A surface crowded with arginines poses an awkward chemical problem. Each offers a positive charge to pair with and a long stem to pack against, but these side chains are flexible, costly to strip of water and here interspersed with acidic residues. This site belongs to an NlpC/P60 domain-containing protein from Alphaproteobacteria, and the binder is an 88-residue minibinder. Every structure and every change in binding described here is computed, not measured.

Target: MMGRSNIEAALSGFVGIPYADLGRSRDGADCYGLLCLVYAEIAGVTLASGLEAYPTAEDRAAVDAVIHGGLARGPWHPVIGAVQPLDAALFRRGRHASHVGVILSAGRMLHIGDTASVIERYDAPVWRDRLLGIHRHEALMRPAGG

Starting binder: QKLLPGLRELFEFMRKKGIRSKAYYDALEYIAETGKATDEDFARMAKIVEKAKSPLRAINALYDFASKYLPLEEVDKAYDEALEEYRR

At the start, the binder's helix 4 lies against the target's E58, R60, R93, G94 and R130, while helix 5 meets R92, G94, R95, D129 and R130. Each design is made from the best one so far, the baseline, and compared with it.

## Design 1: Y63F

In this run, Y63F appears to compromise predicted binding. The binder's Y63, on helix 4, rests against the target's R93, G94 and R130, hydrogen bonding to R130 and the G94 backbone. Phenylalanine keeps the ring but lacks the hydroxyl, and the variant cannot be placed reliably, suggesting that the polar tip helps locate the helix. Tyrosine stays.

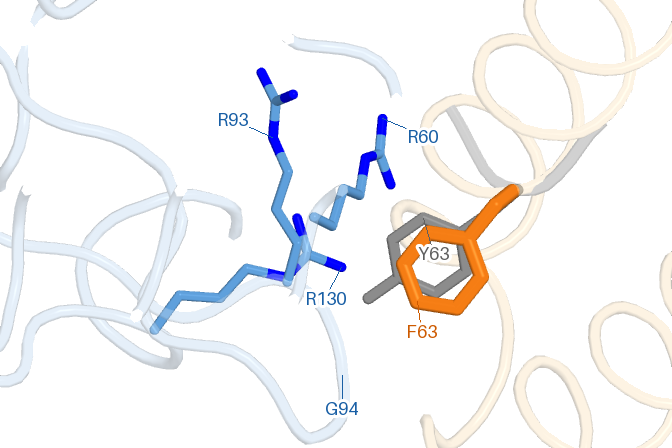
Y63F beside target R60, R93, G94 and R130, with the old side chain gray, the new one orange and target residues blue. Here and below, any dashes link polar atoms that lie close in one sampled model; the description keeps to bonds found in a majority of the models.

## Design 2: L72A

L72A may make the binder far more potent than the baseline, the model predicts. Leucine on helix 5 lies against the target's R92, D129 and R130, whereas alanine only grazes the two arginines. Less bulk might let the helix settle more comfortably, but the contacts do not explain so large a gain. L72A enters the baseline.

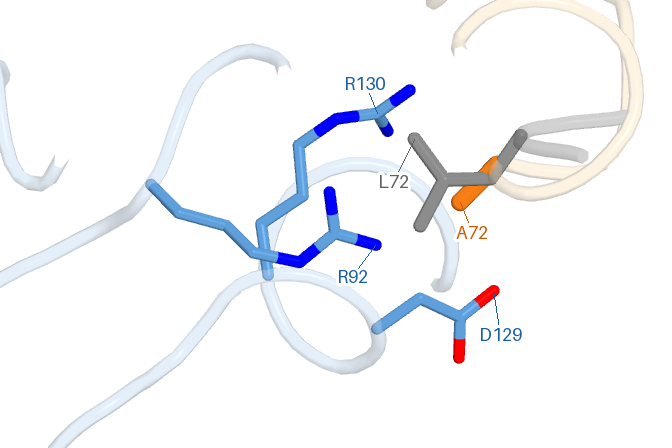
L72A with target R92, D129 and R130.

## Design 3: N60F/D76N

The predicted affinity of N60F/D76N comes out far behind the baseline. The binder's N60 hydrogen bonds to the side chain and backbone of target E58 and leans on target R60, while its D76 pairs with target R92. Phenylalanine cannot make those hydrogen bonds, and asparagine lacks the charge. No dependable pose emerges, either substitution could be responsible, and both are dropped.

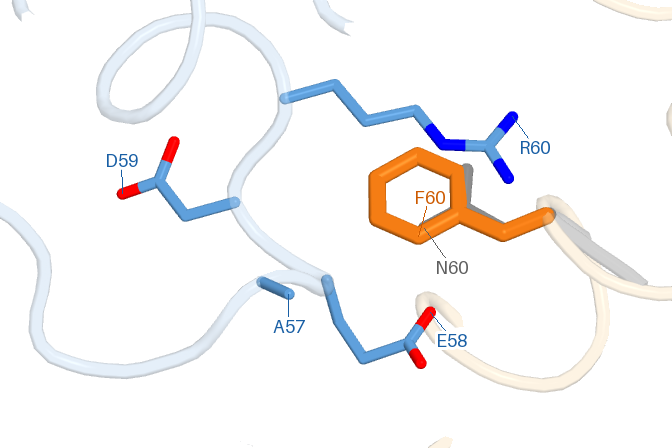
N60F, laid onto the earlier pose, with target A57, E58, D59 and R60.

## Design 4: Y63I

Modelled engagement of the target falls sharply with Y63I. The baseline tyrosine still touches target R93 and G94 and hydrogen bonds to R130 and the G94 backbone. Isoleucine is shorter, branched and wholly nonpolar, so it probably cannot reach or satisfy these partners. The model finds no convincing pose, and the baseline stands.

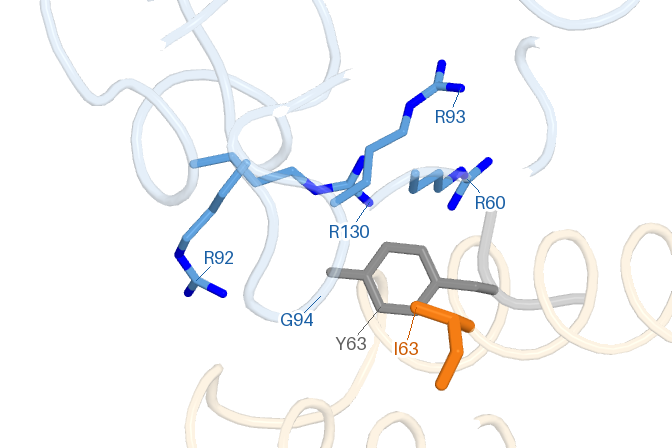
Y63I with target R60, R92, R93, G94 and R130.

## Design 5: S54R/S67V

S54R/S67V appears to boost binding in the prediction. On helix 4, position 67 trades serine's hydrogen bond to target R130 for valine's packing against V126 and R130, a sensible match to a nonpolar side chain and an arginine stem. The binder's A72 now rests on R130 too, while Y63 loses its hydrogen bond there. Loop position 54 has no stable contact before or after. Valine is the more visible explanation, but it is not isolated, and both substitutions carry forward.

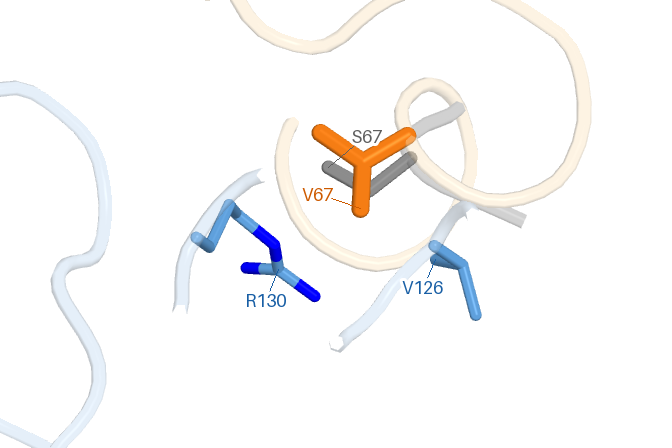
S67V with target V126 and R130.

## Design 6: N60D

N60D may leave the binder far less potent than the baseline, by this prediction. Aspartate gives up asparagine's hydrogen bonds to target E58, forms a salt bridge with target R60 and touches R93. The pose shifts: the binder's R54 finds target E58, but its Y63 loses R93 and the G94 backbone bond, and its R57 comes close to the like-charged R93. Those costs plausibly outweigh the new ion pairs. Asparagine stays.

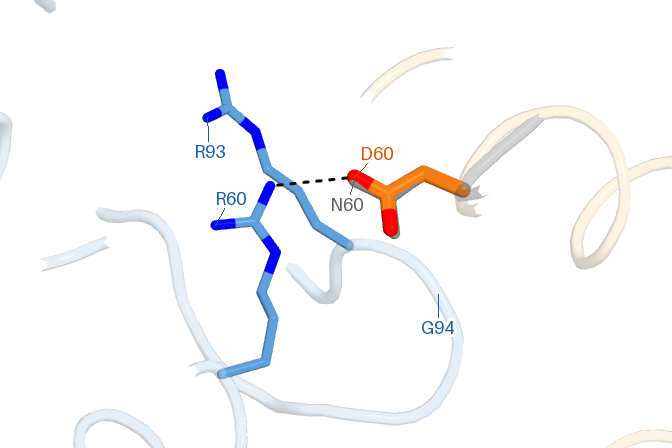
N60D with target R60, R93 and G94, the old binder laid onto the new pose.

## Design 7: D76L

Set against the baseline, the computed affinity of D76L comes out far behind. Leucine removes the salt bridge from helix 5 to target R92, putting a hydrocarbon where the guanidinium had a counter-charge, and no reliable pose remains. This single substitution suggests that the pair is an important anchor. D76 is kept.

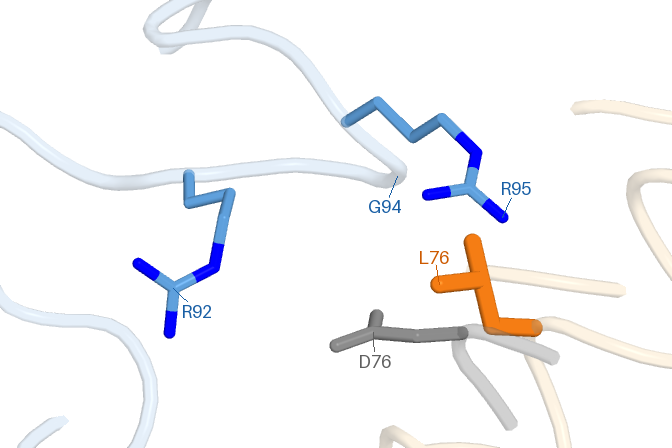
D76L with target R92, G94 and R95.

## Design 8: Y63G/E73P/D76K

Predicted engagement wanes steeply with Y63G/E73P/D76K. Glycine removes the tyrosine's contacts with target R93 and G94. Proline replaces a glutamate that only brushes target R92 and may disturb helix 5, while lysine sets a positive charge where aspartate paired with that arginine. The binder cannot be placed with confidence, the blame cannot be divided, and none is retained.

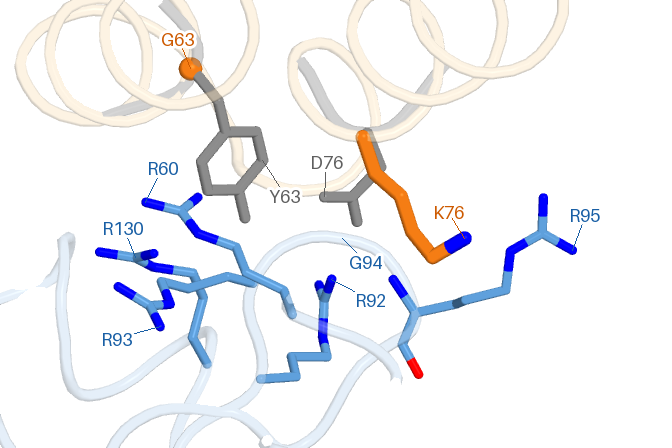
Y63G and D76K, laid onto the earlier pose, with target R60, R92, R93, G94, R95 and R130.

## Design 9: R57S/Y63F/V67E

R57S/Y63F/V67E appears to compromise modelled binding severely. S57 hydrogen bonds to target E58, where arginine packed. F63 still lies on target R93 and G94 but lacks the backbone bond, and E67 leaves the V126 patch for a salt bridge with target R92. Meanwhile the binder's D76 loses R92, and its N60 loses a hydrogen bond to E58. The glutamate may simply displace a better-placed partner, and new bridges from binder R54 to target D21 and E58 do not compensate. The baseline holds.

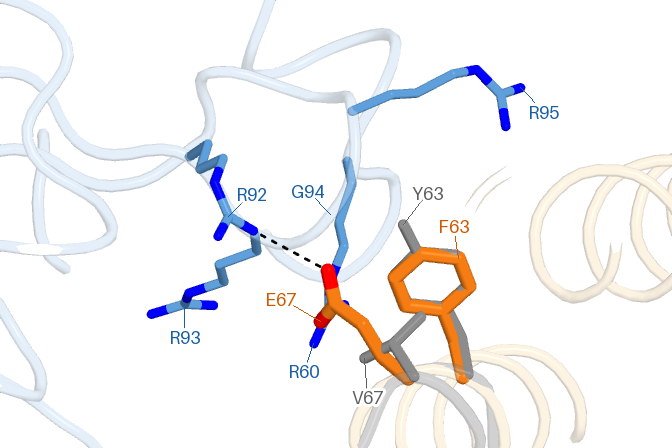
Y63F and V67E with target R60, R92, R93, G94 and R95, the old binder laid onto the new pose.

## Design 10: D64Y/D80W

D64Y/D80W may render the binder far less potent, according to the computation. The binder's D64 on helix 4 pairs with target R60, and its D80 on helix 5 with target R95. Aromatic rings can stack on arginine, but here two compact charges give way to considerable bulk and no credible pose results. Which loss matters more is unresolved, and both aspartates stay.

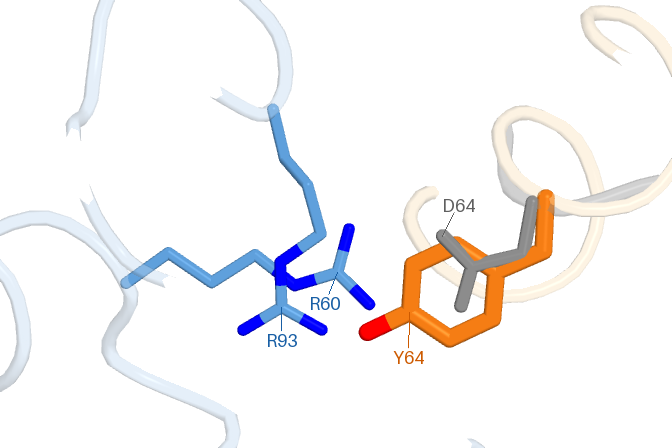
D64Y, laid onto the earlier pose, with target R60 and R93.

## Design 11: R54S/V67A

The expected affinity of R54S/V67A comes out well behind the baseline, by a large margin. Position 54 again has no lasting contact with either side chain. Alanine only skims target V126 and R130, and the binder's A72 loses its packing on R130. Salt bridges appear from binder D64 to target R93 and from binder K68 to target D114, without rescuing the design. This fits a need for nonpolar bulk at 67, though the loop substitution may contribute. R54 and V67 remain.

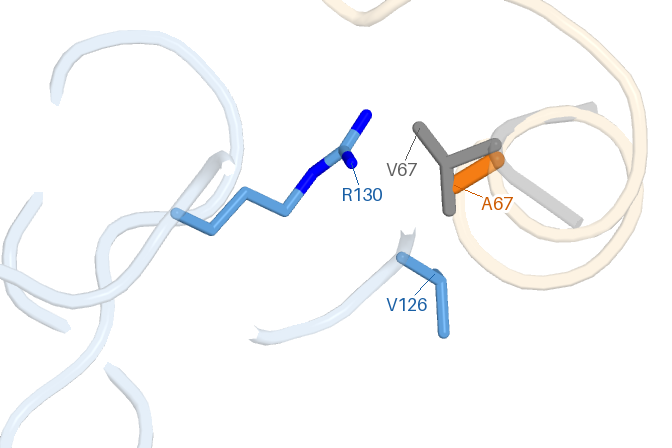
V67A with target V126 and R130.

## Design 12: L3N/N60D/A72L

Computed engagement of the target intensifies with L3N/N60D/A72L. Loop position 3 has no steady contact either way. In a shifted pose, D60 leaves target E58 and bridges both R60 and R93 of the target, while the restored L72 lies against D129 and R130. The binder's I48 reaches target T115, and its R54 pairs with target D21. Its D64 now pairs with target R93 and R130 instead of R60, and Y63 keeps the G94 backbone bond despite losing its packing there.

N60D alone scored a large predicted loss, and leucine at 72 was earlier bettered by alanine, so their value seems to depend on context. No one substitution can take the credit, and all three enter the baseline.

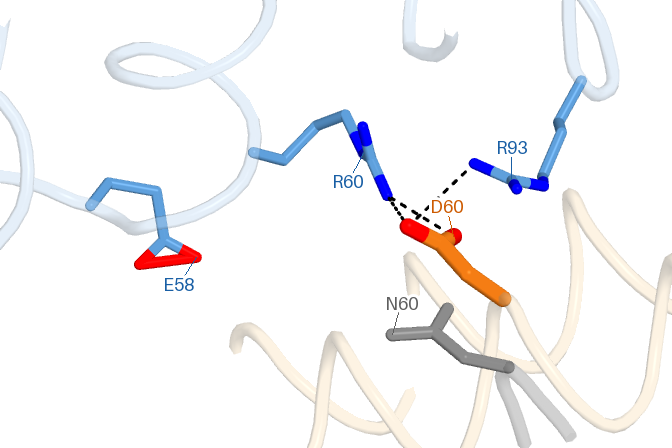
N60D with target E58, R60 and R93.

## Design 13: R54Y/Y63E/Y79E

The prediction is that R54Y/Y63E/Y79E greatly compromises binding. The binder's R54 now bridges target D21 and D59, which tyrosine cannot do. Its Y63 lies against target R93 and R130, and its Y79 on helix 5 against R93 and G94. Glutamates match the arginines in charge but lack the rings' broad packing surface. No trustworthy pose survives the combination, which is set aside.

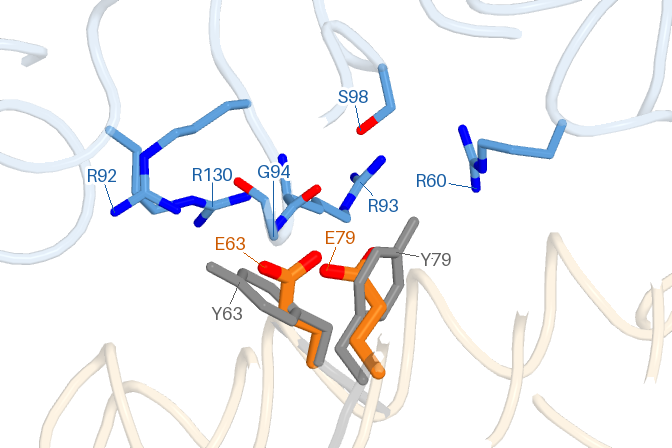
Y63E and Y79E, laid onto the earlier pose, with target R60, R92, R93, G94, S98 and R130.

## Design 14: D64N/L72D

D64N/L72D may yield a far less potent binder than the baseline, as modelled. N64 exchanges salt bridges to target R93 and R130 for hydrogen bonds to R93 and D114 and contact with W127. D72 pairs with target R92 and R130 but sits near the like-charged D129, and the binder's K68 loses its bridge to D114. Lost ion pairs and the repulsion could both contribute. Neither substitution is kept.

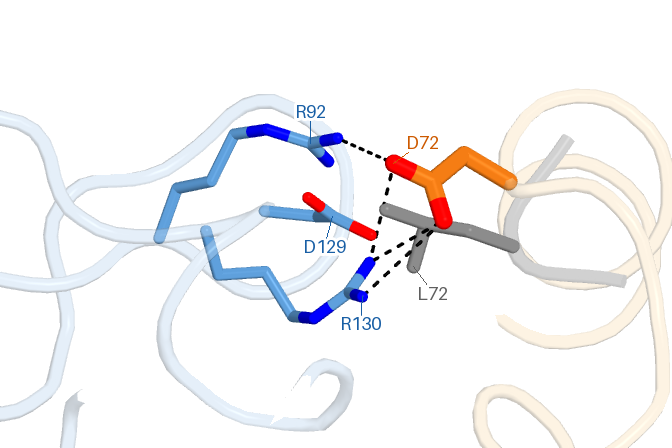
L72D with target R92, D129 and R130.

## Design 15: D60E/Y63R/L83A

For D60E/Y63R/L83A, predicted affinity comes out far behind. Glutamate lengthens the side chain bridging target R60 and R93, arginine brings positive charge between target R93 and R130, and alanine shortens a helix 5 leucine that rests on target R60. Repulsion at 63 is a natural suspect, but it is untested alone and there is no reliable pose to inspect. The baseline is unchanged.

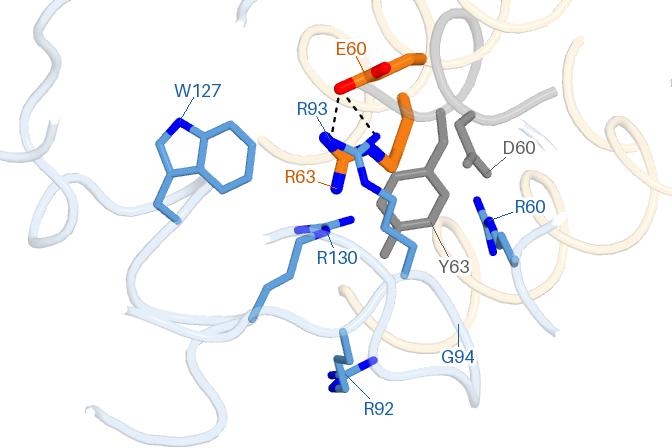
Y63R and D60E with target R60, R92, R93, G94, W127 and R130.

## Design 16: Y63E

Modelled engagement wanes with Y63E. Glutamate keeps the contacts with target R93 and R130 and the G94 backbone bond, and adds salt bridges to both arginines. Elsewhere the binder gains hydrogen bonds to the target backbone, while its R54 loses packing on target D21. The contacts do not explain the decline, though desolvating a carboxylate may cost more than it returns. Tyrosine stays.

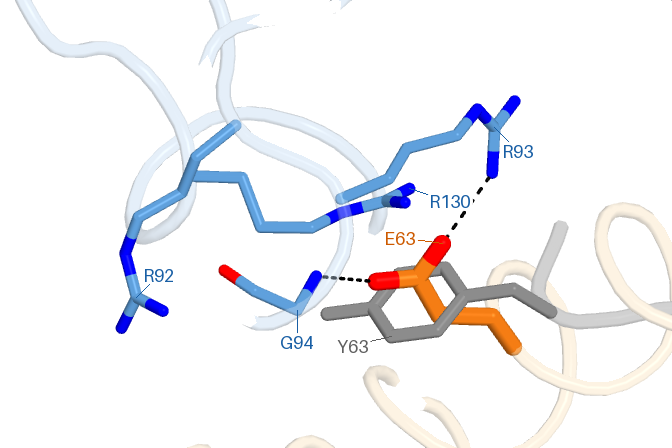
Y63E with target R92, R93, G94 and R130.

## What this target wants

The best binder is design 12, which differs from the start by L3N/S54R/N60D/S67V. It has a confidently modelled interface and is predicted to bind far better than the starting design.

Final binder: QKNLPGLRELFEFMRKKGIRSKAYYDALEYIAETGKATDEDFARMAKIVEKAKRPLRAIDALYDFAVKYLPLEEVDKAYDEALEEYRR

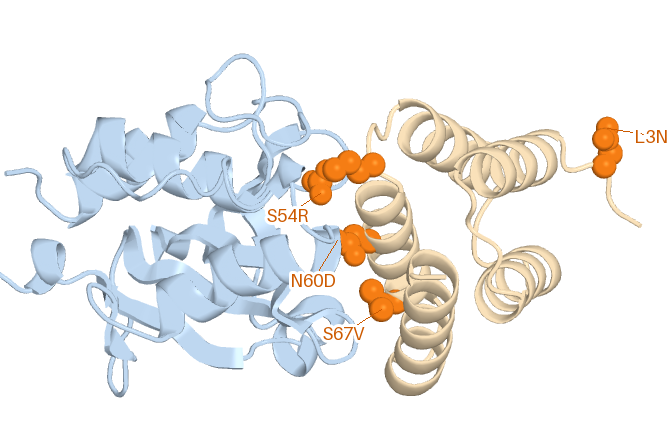
The final complex, with the target pale blue, the binder pale orange and side chains that differ from the start as orange spheres.

The predictions favor carboxylates placed to meet the target's arginines: binder D60 with R60 and R93, D64 with R93 and R130, D76 with R92, and D80 with R95. D76 has the clearest individual support, whereas D60 is favored only in combination. The binder's R54 complements target D21 and D59, and its K68 complements D114.

Among these charges, the predictions favor shaped packing surfaces. Tyrosine at binder position 63 beats every replacement tried, probably because it combines a ring with a hydrogen bond to the target's G94 backbone. Valine at 67 suits target V126, and Y79 and L83 cover target R93 and R60, though these three are only varied alongside other positions. At 72, alanine or leucine can serve, depending on context.

The models argue against replacing Y63, removing the acids that face arginines, putting positive charge at 63 or 76, or placing an acid beside target D129. Extra salt bridges do not by themselves improve predicted binding, and a new charge is best judged by what it does to the contacts already in place.